Mutating a minibinder against thioredoxin

The target is thioredoxin from Archaeoglobi.

Target sequence: MDELELIRQKKIREMMQKMSGEEKAKNVLNSPVKLTSSNFNEIIKNNENVVVDFWAEWCMPCRMIAPVVEELAKEYAGKVVFGKLNTDENPAIASRYGISAIPTLIFFKKGKPVDQIVGAMPKSELKRWVERNI

Starting minibinder: DEVIEAYFKQYPPFTLLKIEKLAKRLYRVYYIYTTKSGRELEAYFILRIDDDGNMYFTQKAPQ

A model of the two together, with the target as the first chain:
Amino acid sequence: MDELELIRQKKIREMMQKMSGEEKAKNVLNSPVKLTSSNFNEIIKNNENVVVDFWAEWCMPCRMIAPVVEELAKEYAGKVVFGKLNTDENPAIASRYGISAIPTLIFFKKGKPVDQIVGAMPKSELKRWVERNI
Amino acid sequence: DEVIEAYFKQYPPFTLLKIEKLAKRLYRVYYIYTTKSGRELEAYFILRIDDDGNMYFTQKAPQ
Repeated sequence: MDELELIRQKKIREMMQKMSGEEKAKNVLNSPVKLTSSNFNEIIKNNENVVVDFWAEWCMPCRMIAPVVEELAKEYAGKVVFGKLNTDENPAIASRYGISAIPTLIFFKKGKPVDQIVGAMPKSELKRWVERNI
Repeated sequence: DEVIEAYFKQYPPFTLLKIEKLAKRLYRVYYIYTTKSGRELEAYFILRIDDDGNMYFTQKAPQ
């Protein structure tokens, strides 16, 4: 039974990492990033490929596709950054990109929107859409 | 219909109200979203089913 010792070793490693400077370069983004007005432009301009999932809490289809977006964020870690933007919390950004139906995913390349897909759909179709834009 | 009901069981804040057929393989699904404060909001989404049985869901943003 080494679970308690594993936890202690993990805590020691975390403390040493903080003391040696962040090793964030070793932790590739593998889950969607929360996007707001404060980080939206920075994220889409500083990454070659970004997919933004526009959603809202009241939107049932948005919740259905959320696990698929999480899976794709893991599968494309290091190649595509996935972000989630809540349209109720960030209406100016949603308006800027003409979001009239949700979920909507927009593929950004170097800060420019190059394609979009509207609605919740099977994972295989969404994955093909991502592949076409890389 | 049973697939849609199973989805709503998976997401507790959402309660299915009814399913309205608009056309062949095209439906409007009405539901209630319950906020954390307990407030209930009525909404719907559009469900389209292709020839292979794949389901596509779209919801128009309010106003």

All structures and binding outcomes described here are computed predictions, not measurements.

1. Q: The starting design is the current lead. What follows from T to I at position 58, in the binder's fourth strand?
A: Computed binding holds steady, and T58 stays. Threonine only grazes target A101, I102, V118 and G119, whereas the more hydrophobic isoleucine rests against A101 and V118. Binder F45 also reaches target M64, but the added packing brings no clear benefit.

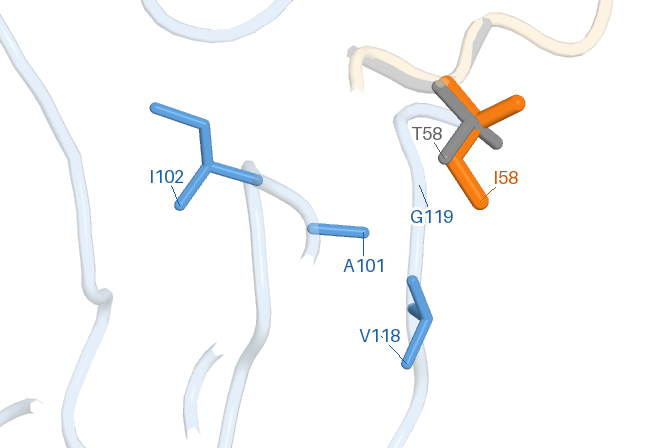
T to I at position 58, with the old side chain in gray, the new one in orange and target A101, I102, V118 and G119 in blue. The close-ups each come from a single predicted structure, whose polar contacts are dashed; the description keeps to bonds found in a majority of the models.

2. Q: How does F to L at position 45, in the third strand, compare?
A: The variant ranks about the same and is set aside. Phenylalanine covers target M60 and P61, while the smaller leucine reaches only P61. The ring's contact with M60 seems dispensable, perhaps because other binder residues also surround that methionine.

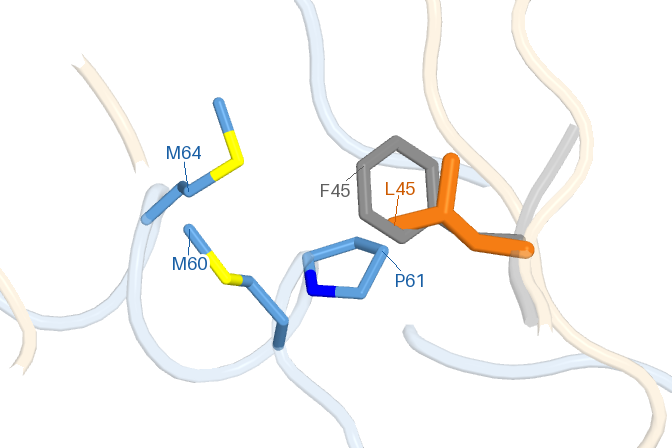
F to L at position 45, with target M60, P61 and M64.

3. Q: What does Y to W at position 7, in the first helix, do?
A: It leaves the ranking essentially unchanged, so Y7 remains. Both aromatic side chains lie against target M64, and the larger ring system finds no new partner.

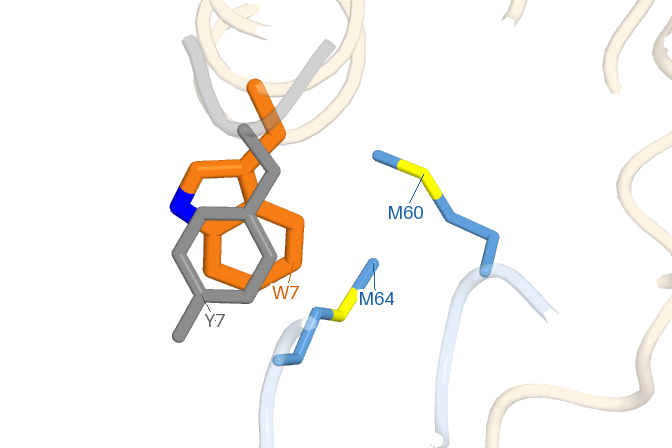
Y to W at position 7, with target M60 and M64.

4. Q: A variant combines three loop mutations: Y to W at position 11, Q to K at position 59 and A to S at position 61. How does it fare?
A: It ranks lower and is dropped. In the current lead, binder Y11 touches target M60 and R63, and binder Q59 lies against target W58, C59 and P61. The backbones of binder Q59 and A61 hydrogen bond to those of target I102 and S100, respectively. The variant cannot be placed reliably on the target, so its contacts are unknown, and no single mutation can be blamed.

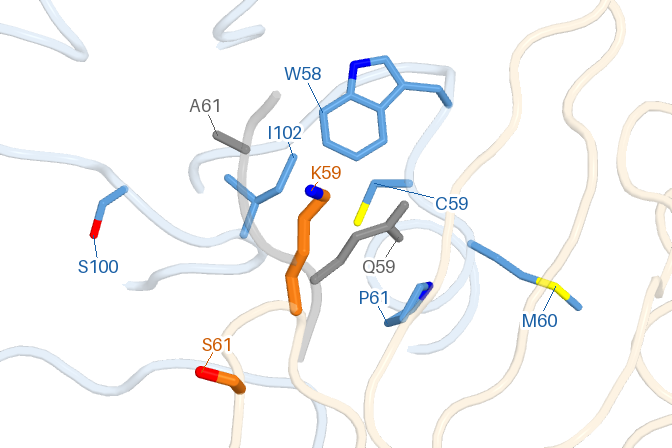
Q to K at position 59 and A to S at position 61, with target W58, C59, M60, P61, S100 and I102.

5. Q: What is the effect of V to I at position 3, in the first helix?
A: Computed binding stays level, and V3 is retained. Neither side chain makes lasting contact with the target, which probably explains why the extra carbon matters so little.

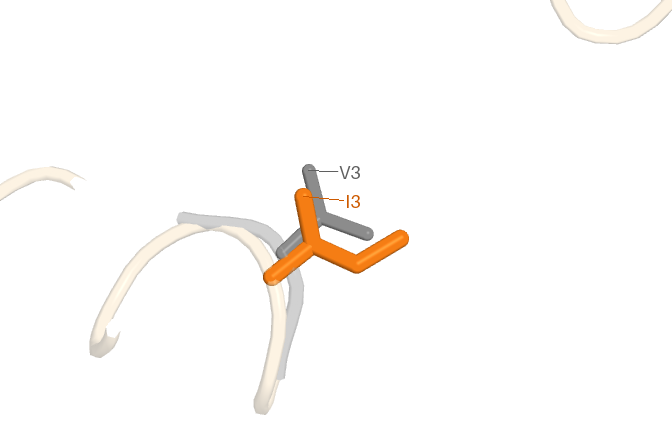
V to I at position 3, with no target residue near enough to draw.

6. Q: Where does F to Y at position 14, in the first strand, rank?
A: About even with the current lead, which keeps F14. Both rings contact target W58, C59, M60 and R63, and tyrosine adds a hydrogen bond to the backbone of target E57. That bond may only repay the cost of taking the hydroxyl out of water.

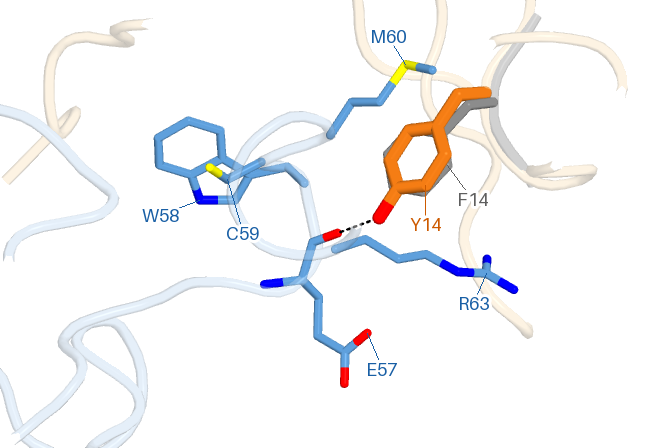
F to Y at position 14, with target E57, W58, C59, M60 and R63.

7. Q: What happens with K to H at position 60, in the loop after the fourth strand?
A: The ranking hardly moves, so K60 stays. Lysine skims target W58, S100 and A101. Histidine settles against A101, and binder A61 gains contact with target W58, but these adjustments appear to count for little.

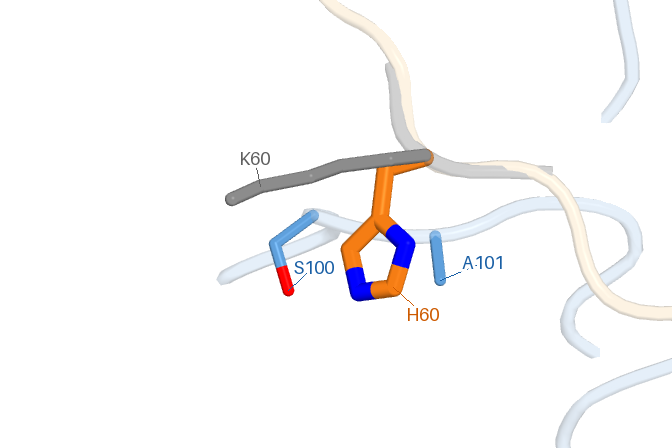
K to H at position 60, with target S100 and A101.

8. Q: How does the design respond to Y to R at position 7, in the first helix?
A: Computed binding goes up, and the variant with R7 becomes the current lead. Tyrosine rests on target M64, whereas arginine only brushes M60 and M64, so the contacts do not explain the gain. Together with the neutral tryptophan variant, this suggests that the position does not need an aromatic ring.

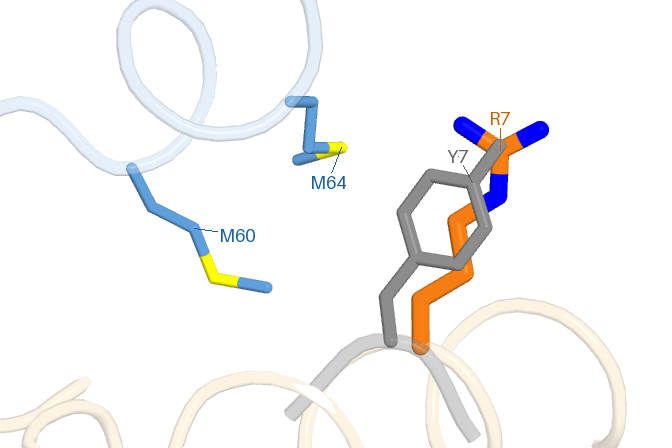
Y to R at position 7, with target M60 and M64.

9. Q: What comes of Q to E at position 59, just past the fourth strand?
A: Computed binding goes down, and Q59 is kept. Glutamate preserves the contacts with target W58 and C59 and the backbone hydrogen bond to I102, and it also touches target P61, while binder F45 loses target M60. Since glutamate and glutamine are nearly the same shape, the likely cost is a charge placed against a largely nonpolar patch.

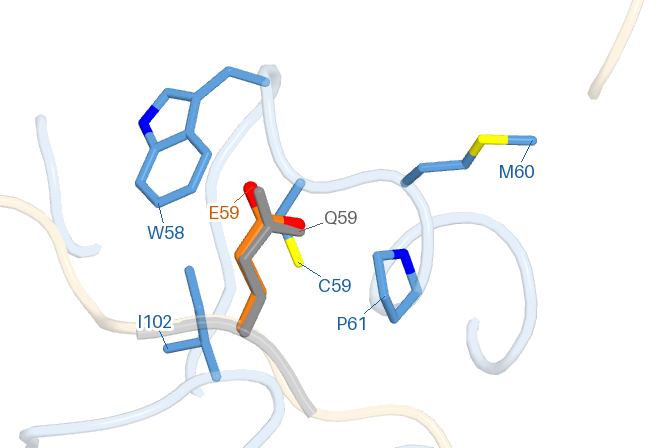
Q to E at position 59, with target W58, C59, M60, P61 and I102.

10. Q: Take Y to M at position 31 in the second strand, N to F at position 54 in the fourth, and A to L at position 61 in the terminal loop. What is their joint effect?
A: The variant ranks lower and is not adopted. Methionine still touches target M60 but lacks tyrosine's hydrogen bonds to the backbone of target W58 and M60. Position 54 trades target P122 for E125, putting a nonpolar ring beside an acid. Leucine keeps the backbone bond to target S100, gaining target W58 and I99 but losing A101, and binder Q59 gains a hydrogen bond to the backbone of target M60. The missing tyrosine bonds are a plausible cause, though this variant does not isolate them.

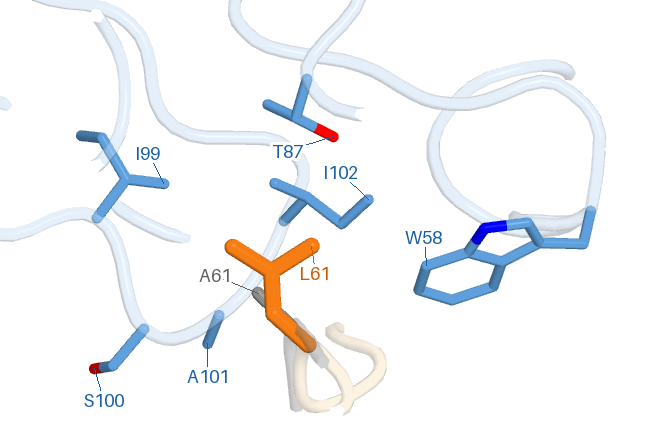
A to L at position 61, with target W58, T87, I99, S100, A101 and I102.

11. Q: How does Q to W at loop position 59 fare?
A: Computed binding goes down sharply, so the current lead stands. Glutamine fits against target W58 and C59 while its backbone pairs with target I102. With tryptophan, no dependable bound arrangement emerges. The bulky ring may not fit where the two backbones approach so closely.

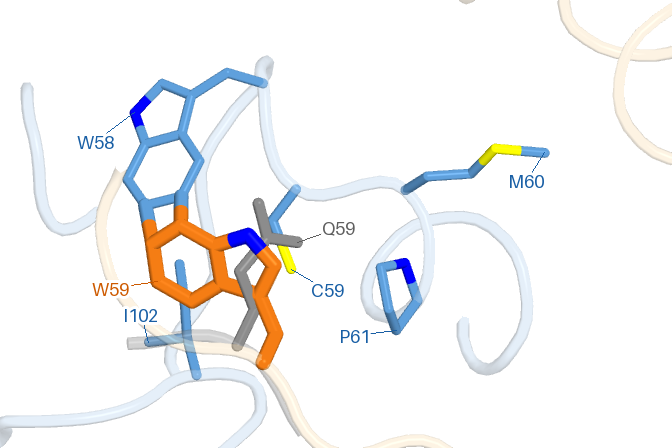
Q to W at position 59, with target W58, C59, M60, P61 and I102.

12. Q: What results from combining Y to F at position 31, F to T at position 57 in the fourth strand, and Q to R at position 59?
A: This variant ranks far lower and is discarded. Its placement is too uncertain to assign contacts. Chemically, it removes the hydroxyl that links binder Y31 to the target backbone, along with the binder F57 ring that covers target P61, M64 and A120. It also puts a long, charged side chain at position 59. Any of these could contribute.

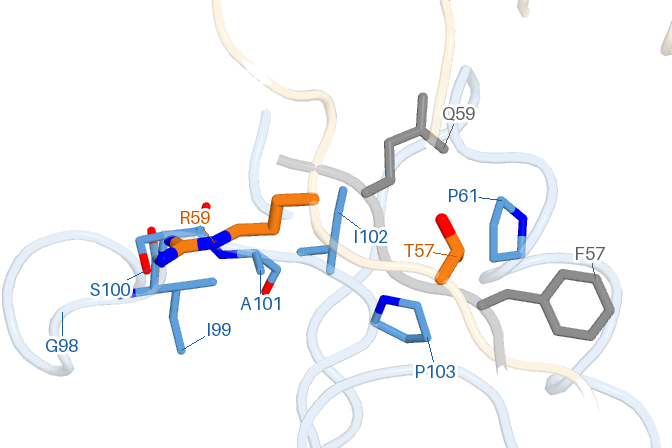
F to T at position 57 and Q to R at position 59, overlaid on the earlier design's pose, with target P61 and G98 through P103.

13. Q: What does P to R at position 62, in the terminal loop, do?
A: The variant ranks higher, and R62 joins R7 in the current lead. Proline and arginine both lie against target W58, so the contacts offer no clear explanation. Arginine may interact favorably with the aromatic ring, or losing proline may free the backbone.

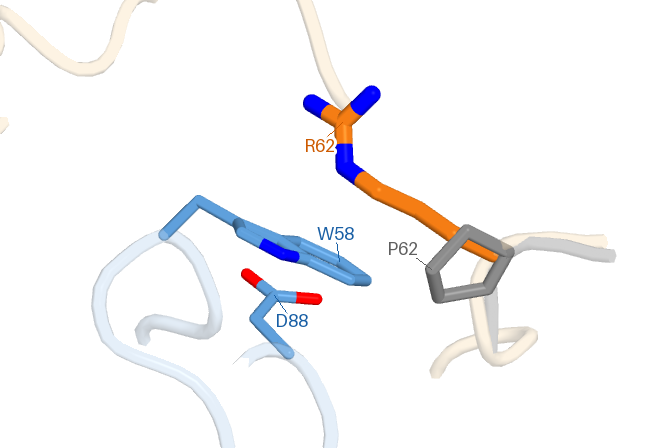
P to R at position 62, with target W58 and D88.

14. Q: How does Y to F at position 11, in the loop after the first helix, compare?
A: Computed binding goes up, and F11 is carried forward. Without its hydroxyl, the ring shifts from target M60 and R63 to M64. Binder F14 and F45 also gain target M64, and binder T58 gains target V118. In exchange, binder F8 loses target M60, and binder F14 loses target W58 and C59. A wholly nonpolar ring may better suit this methionine-rich surface.

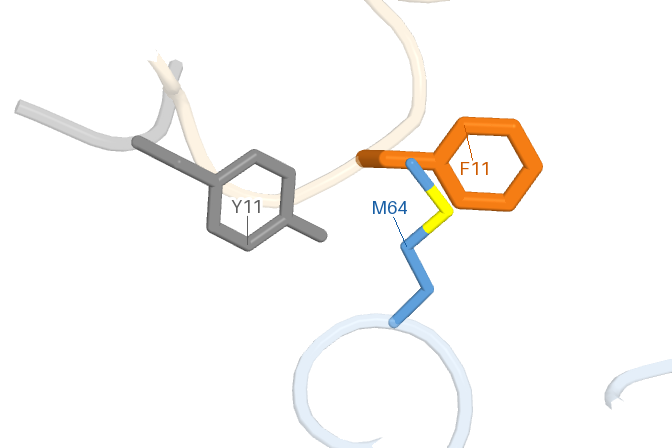
Y to F at position 11, with the old binder overlaid on the new pose beside target M64.

15. Q: Where does a variant rank with three loop mutations, P to D at position 13, D to E at position 51 and A to L at position 61?
A: Roughly level with the current lead, which is unchanged. Aspartate 13 forms a salt bridge with target R63, where proline has no stable contact, and position 51 has no steady partner either way. Leucine keeps alanine's hold on target S100 and extends to target W58, T87, I99 and I102. Elsewhere, the binder's rings gain contacts with target M60 and W58 but lose some with M64, and binder Q59 loses a hydrogen bond to the backbone of target M60. Gains and losses may cancel.

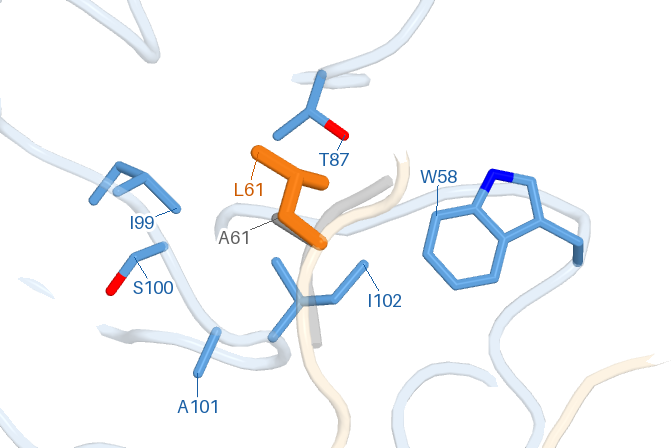
A to L at position 61, with target W58, T87, I99, S100, A101 and I102.

16. Q: What happens when D to N at position 1, at the start of the chain, accompanies P to D at position 13 and A to L at position 61?
A: The variant ranks higher, and all three mutations enter the current lead. Binder D13 again pairs with target R63, and binder L61 spreads over the same patch, while position 1 has no lasting target contact before or after. Binder R7 gains target M64 as binder F14 and F45 lose it. Binder F8 and F11 gain target M60, and binder T58 loses target V118. This variant differs from the previous one only at positions 1 and 51, so direct contacts do not explain its advantage, and no mutation earns the credit alone.

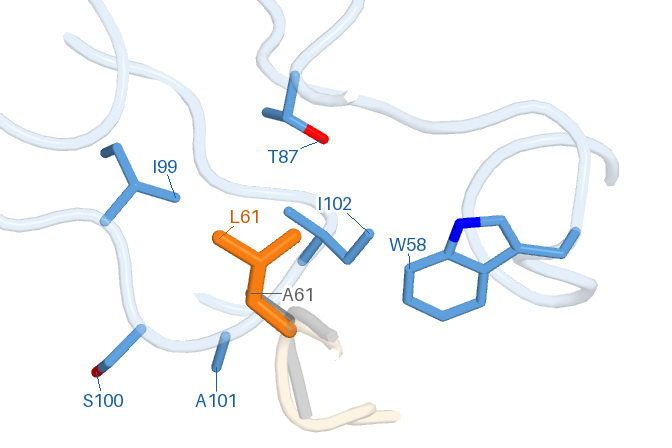
A to L at position 61, shown beside target W58, T87, I99, S100, A101 and I102.

The best design overall is variant 16, which ranks far higher than the start in computed binding. It carries D to N at position 1, Y to R at position 7, Y to F at position 11, P to D at position 13, A to L at position 61 and P to R at position 62.

Final sequence: NEVIEARFKQFPDFTLLKIEKLAKRLYRVYYIYTTKSGRELEAYFILRIDDDGNMYFTQKLRQ

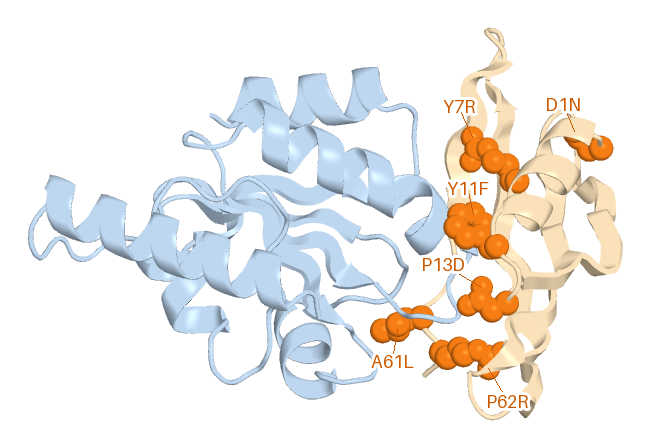
The whole final complex, with the target in pale blue, the binder in pale orange and side chains that differ from the start as orange spheres.

For this target, the predictions favor a binder that covers target W58 through M64 with nonpolar and aromatic side chains, here binder F8, F11, F14, Y31, Y33, F45 and F57. Binder Y31 also hydrogen bonds to the target backbone, and binder Y56 lies on target M121 and P122 while bonding to E125. The backbones of binder positions 57, 59 and 61 pair with target A120, I102 and S100, respectively.

Single mutations support arginine at binder positions 7 and 62, phenylalanine over tyrosine at 11, and a neutral, moderately sized glutamine at 59. Aspartate at 13 and leucine at 61 add contacts, but their support comes only from a combination. The predictions disfavor glutamate or tryptophan at 59, and combinations with a positive charge there also rank lower. Removing the hydroxyl at 31 or the ring at 57 looks risky, though neither is tested alone. Extra packing at 58 or 60, or an extra hydrogen bond at 14, does not by itself raise computed binding.